The target was the cuticular glutathione peroxidase of Wuchereria bancrofti: QLGPKIGKQFLKPKQCEITNQTVYDFHAQMLNGAQRSLTEYRNKVLLIVNVATYCAYTMQYRDFNPILGSNSNGTLNILGFPCNQFYLQEPAENHELLNGLKYVRPGHGWEPHKNMHIFGKLEVNGENDHPLYKFLKERCPPTVPVIGKRHQLIYDPIGTNDVIWNFEKFLVDKKGRPRYRFHPENWVQGTAVKPYIDELEREI

The starting design was a 68-residue minibinder: SDEEEDEELEKQIKKAEKYRKALKSATPEEKPKIKAKLQPLVDVLDKSDPANPLAKRLYILIYQAYTI

The site combined target loops bearing Thr53, Tyr54, Leu88, Pro91 and Ala92 with a helical stretch presenting Glu96, Asn99, Tyr103 and Val104. The binder met it mainly through helix 3, helped by helix 2 and the loop between them. Nothing here was measured: the structures were predicted, and every verdict on binding was computed from the modelled interface. Each mutant was built on, and compared with, the best design so far, the incumbent.

The first mutant, V42Y, replaced a helix 2 valine that rested against the target's Val104. Its predicted binding trailed far behind that of the starting design. No reliable pose emerged, so I could only infer that the ring was too bulky for the space valine had filled.

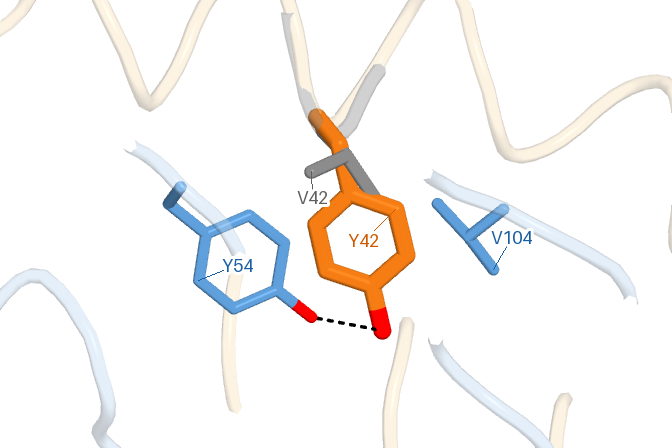
V42Y near target Tyr54 and Val104, with the old binder laid onto the new pose, the old side chain gray, the new one orange and target residues blue. These views use one predicted model apiece and draw its polar contacts as dashes; the discussion ignores those that don't recur across predictions.

P50I/A55S/Q64R changed a loop proline that lay against target Tyr54 and made a backbone hydrogen bond to it, plus two helix 3 residues that grazed target Tyr54 and Glu96, respectively. Swapping these in was predicted to give a far stronger binder, which became the incumbent. Ile50 kept the proline's contacts and also reached target Cys55, Ser55 hydrogen-bonded to Tyr54, and Arg64 formed a salt bridge with Glu96. Extra packing and charge pairing plausibly helped, but this mutant could not apportion the credit.

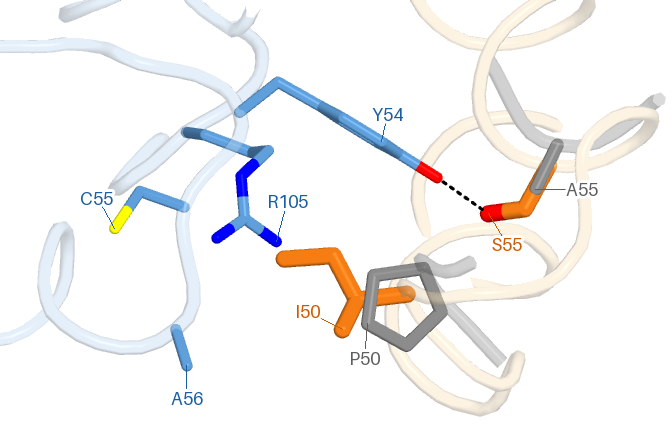
P50I and A55S beside target Tyr54, Cys55, Ala56 and Arg105.

Y59R replaced a helix 3 tyrosine that hydrogen-bonded to target Thr53 and nestled among Thr53, Tyr54, Pro91, Val104 and Arg105. Taken on its own, the change appeared to disfavor predicted binding strongly, and it was dropped. The binder could not be placed with confidence. A flexible cation probably substituted poorly for the ring, especially beside the target's Arg105.

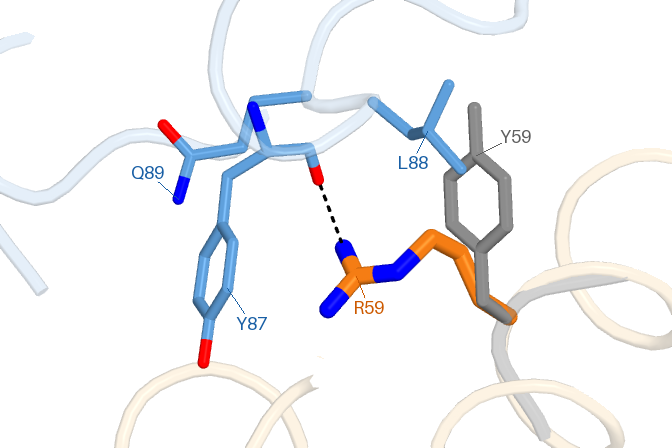
Y59R with target Tyr87, Leu88 and Gln89, the old binder superposed on the new pose.

D46W/S55I/R64Y altered Asp46 of helix 2, which skimmed target Val104 and His108, along with the serine bonded to target Tyr54 and the arginine paired with target Glu96. The computed verdict was much weaker binding, so the incumbent stayed. There was no trustworthy pose to inspect. Losing the hydroxyl and the positive charge may have hurt, as may the added bulk.

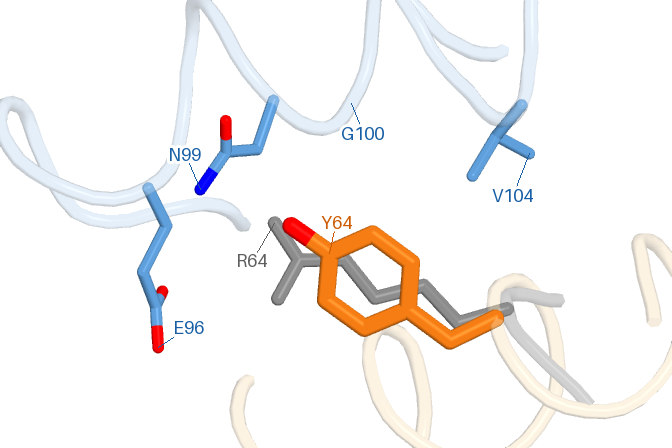
R64Y with target Glu96, Asn99, Gly100 and Val104, the old binder overlaid on the new pose.

T67G removed a side chain near the end of helix 3 that by then only brushed target His95, Glu96 and Asn99. Under this change, modelled binding was slightly worse, and threonine was retained. Gly67 barely reached Asn99, while binder Ala51 and Lys56 gained packing on target Leu2 and Pro91, respectively. The contacts did not clearly explain the dip, though glycine's low helix propensity might.

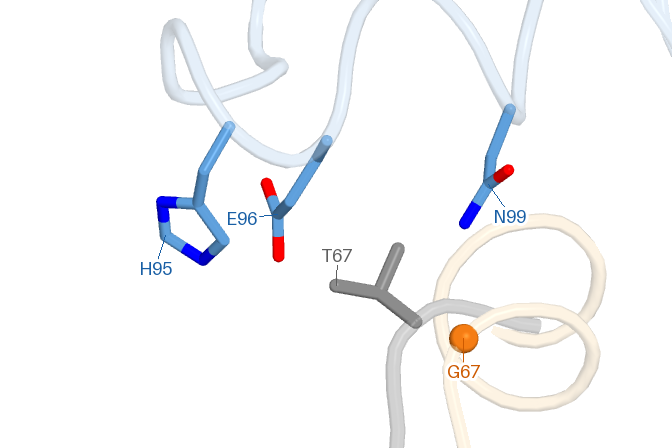
T67G beside target His95, Glu96 and Asn99.

V42W/L45Y/Y63T involved binder Val42 and Leu45, both touching target Val104, the latter only faintly. It also replaced Tyr63, which lay across target Pro91, Ala92 and Glu96 and hydrogen-bonded to the Ala92 backbone. The combination greatly weakened predicted binding and was discarded. No convincing pose remained. Crowding at position 42 would fit with V42Y, but either other change could have contributed.

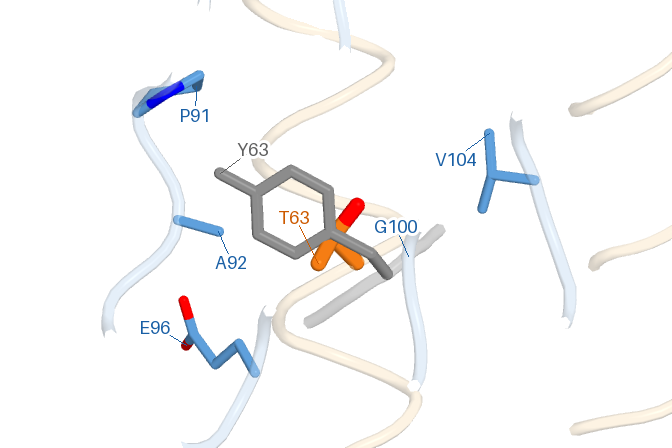
Y63T with target Pro91, Ala92, Glu96, Gly100 and Val104.

Y63L changed that same tyrosine alone, in its seat over target Pro91, Ala92 and Glu96. Predicted binding surpassed the incumbent's, and the mutant took its place. Leu63 still packed against Ala92 and Glu96 but gave up the Pro91 contact and the hydrogen bond. A compact, helix-friendly hydrophobe perhaps fitted more comfortably, although the contacts alone did not account for the gain.

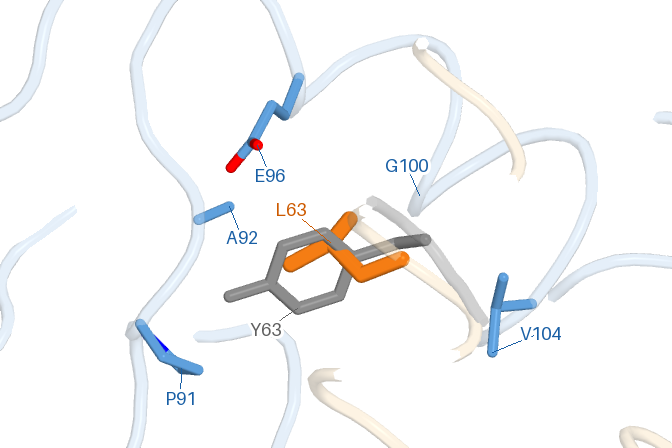
Y63L with target Pro91, Ala92, Glu96, Gly100 and Val104.

Y66L replaced a helix 3 ring leaning on target Tyr103 and Val104. Swapping in leucine was expected to leave binding about equally good, and the change was not kept. Leu66 touched target Asn99 and Tyr103. Among other shifts, binder Lys56 gained packing on target Leu88, while binder Ile62 and Leu63 lost theirs on target Val104 and Glu96. An aromatic ring seemed optional here.

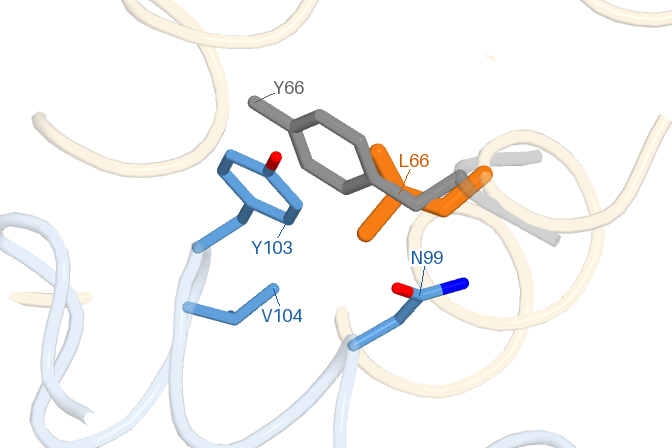
Y66L beside target Asn99, Tyr103 and Val104.

S55Y/L63E/T67E changed the serine bonded to target Tyr54, the leucine on target Ala92 and Glu96, and the threonine that now also rested on Glu96. Taken together, these appeared strongly unfavorable for computed binding and were rejected. The pose shifted: Tyr55 found no stable partner, Glu63 met target Val104, and Glu67 hydrogen-bonded to target Asn99. Binder Gln39 and Asp43 picked up target His108, but the backbone bonds from binder Ile50 and Lys56 to Tyr54 were lost. Repulsion between the new carboxylates and Glu96 was one plausible cause, and bulk at position 55 another.

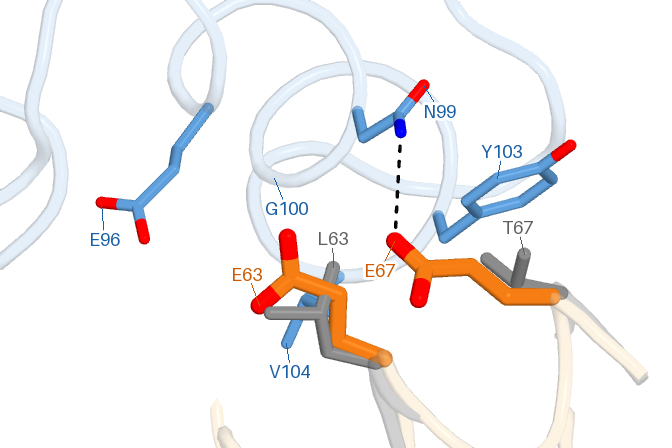
L63E and T67E with target Glu96, Asn99, Gly100, Tyr103 and Val104, the old binder laid onto the new pose.

Y59D returned to the tyrosine bonded to target Thr53 and surrounded by Tyr54, Pro91, Val104 and Arg105. The prediction was for far weaker binding than the incumbent's, so tyrosine stayed. No dependable pose was found. With both charges faring badly, the likelier common cause was loss of the ring and its hydroxyl, rather than simple repulsion from Arg105.

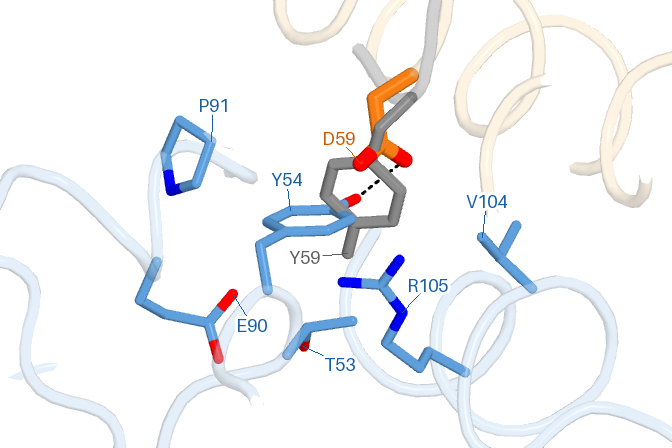
Y59D among target Thr53, Tyr54, Glu90, Pro91, Val104 and Arg105.

S48T/Y59R/L63A changed that tyrosine again, together with a loop serine lacking any steady target contact and the leucine over target Ala92 and Glu96. Under these changes, modelled binding was far worse, and none was carried forward. Thr48 stayed unengaged, and Ala63 scarcely touched the target. Arg59 lay on target Tyr54 and Val104, close to the like charge of Arg105. Binder Ile50 traded Tyr54 for target Ala56 and Arg105, and binder Val42 left Val104. Given its earlier showing alone, Y59R may have sufficed to explain the loss.

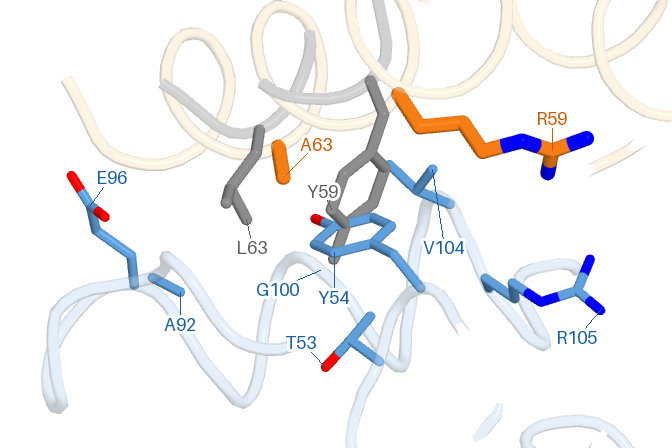
Y59R and L63A with target Thr53, Tyr54, Ala92, Glu96, Val104 and Arg105.

K56Y replaced a helix 3 lysine that packed against target Tyr54, made a backbone hydrogen bond to it, and bonded to the backbones of target Tyr87 and Leu88. The change slightly strengthened predicted binding, making this the incumbent. Tyr56 lost the Tyr87 bond, kept the rest, and added packing on target Leu88 and Pro91. Binder Thr67 also regained a hydrogen bond to target Asn99. The ring probably covered this nonpolar patch a little better than lysine had.

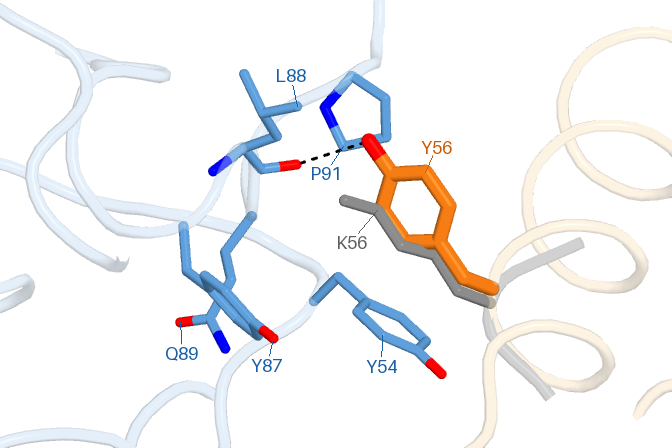
K56Y beside target Tyr54, Tyr87, Leu88, Gln89 and Pro91.

S55A removed the hydroxyl bonded to target Tyr54, restoring the original alanine. Computed binding resembled that of the incumbent, which was retained. Ala55 only grazed Tyr54, binder Tyr56 lost its packing on target Leu88, and binder Arg64 lost a hydrogen bond to the target's Pro91 backbone. The serine's bond apparently contributed little, at least in this background.

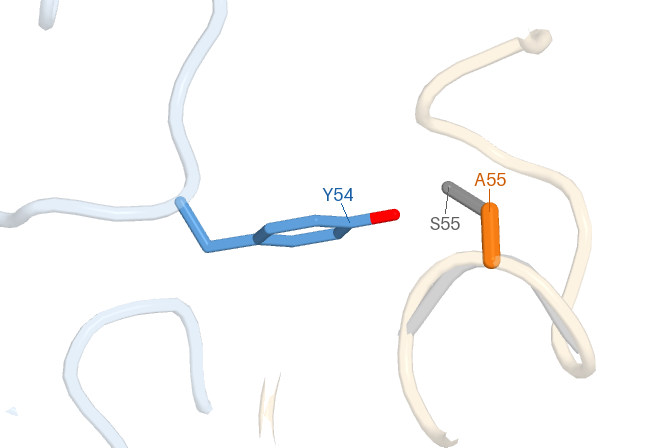
S55A beside target Tyr54.

R64Y, now alone, replaced the arginine that lay along target Glu96, salt-bridged to it and bonded to the Pro91 backbone. The swap was predicted to leave a weaker binder, so arginine stayed. Tyr64 hardly reached Glu96, binder Ile62 lost target Val104, and binder Thr67 lost its bond to target Asn99. This suggested that a neutral ring could not make up for the charge pair.

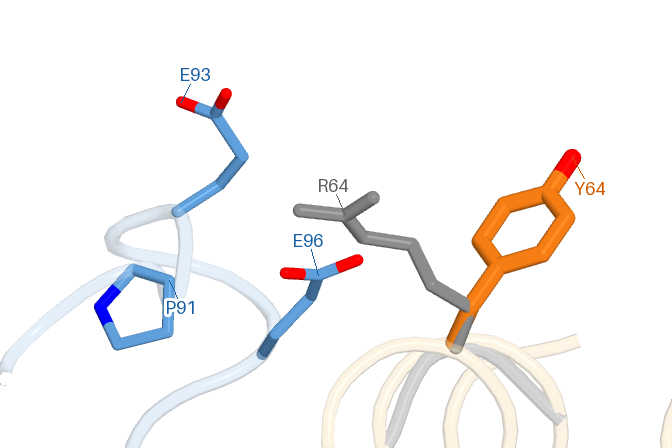
R64Y with target Pro91, Glu93 and Glu96.

Q39L changed a helix 2 glutamine in glancing contact with target Tyr103. On its own it appeared neutral for predicted binding, and it was not adopted. Leu39 made no lasting contact. Binder Tyr66 gained a backbone bond to target Asn99, while binder Tyr56, Arg64 and Thr67 shed some interactions. Position 39 probably lay too far out to matter much.

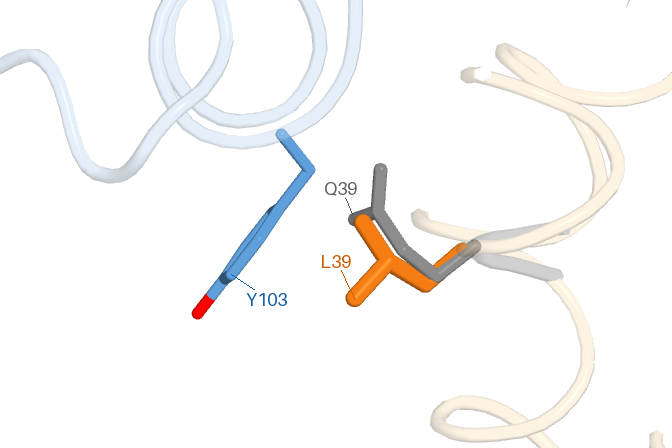
Q39L near target Tyr103.

The best design overall was therefore the K56Y mutant, carrying P50I/A55S/K56Y/Y63L/Q64R relative to the start. Its interface was confidently modelled, and its predicted binding was far better than the starting design's.

Its sequence was: SDEEEDEELEKQIKKAEKYRKALKSATPEEKPKIKAKLQPLVDVLDKSDIANPLSYRLYILILRAYTI

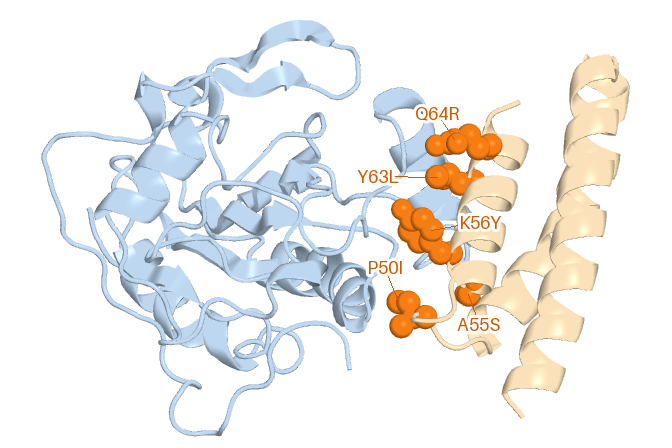
The final complex, with the target pale blue, the binder pale orange and side chains that differ from the start as orange spheres.

For this target, the predictions favored a helix anchored by binder Tyr59, its ring among target Tyr54, Pro91 and Val104 and its hydrogen bond made to Thr53. They also favored arginine at binder position 64 opposite target Glu96, leucine over tyrosine at 63 and, slightly, tyrosine over lysine at 56. The best design held target Tyr54 through backbone bonds from binder positions 50 and 56, although isoleucine at 50 was never tested alone. Binder positions 39, 55 and 66 tolerated the single changes tried. The predictions argued against a charged residue at 59, a large aromatic at 42 and, mildly, glycine at 67. Acidic side chains facing target Glu96 also looked unfavorable, though only on the evidence of a combined mutant.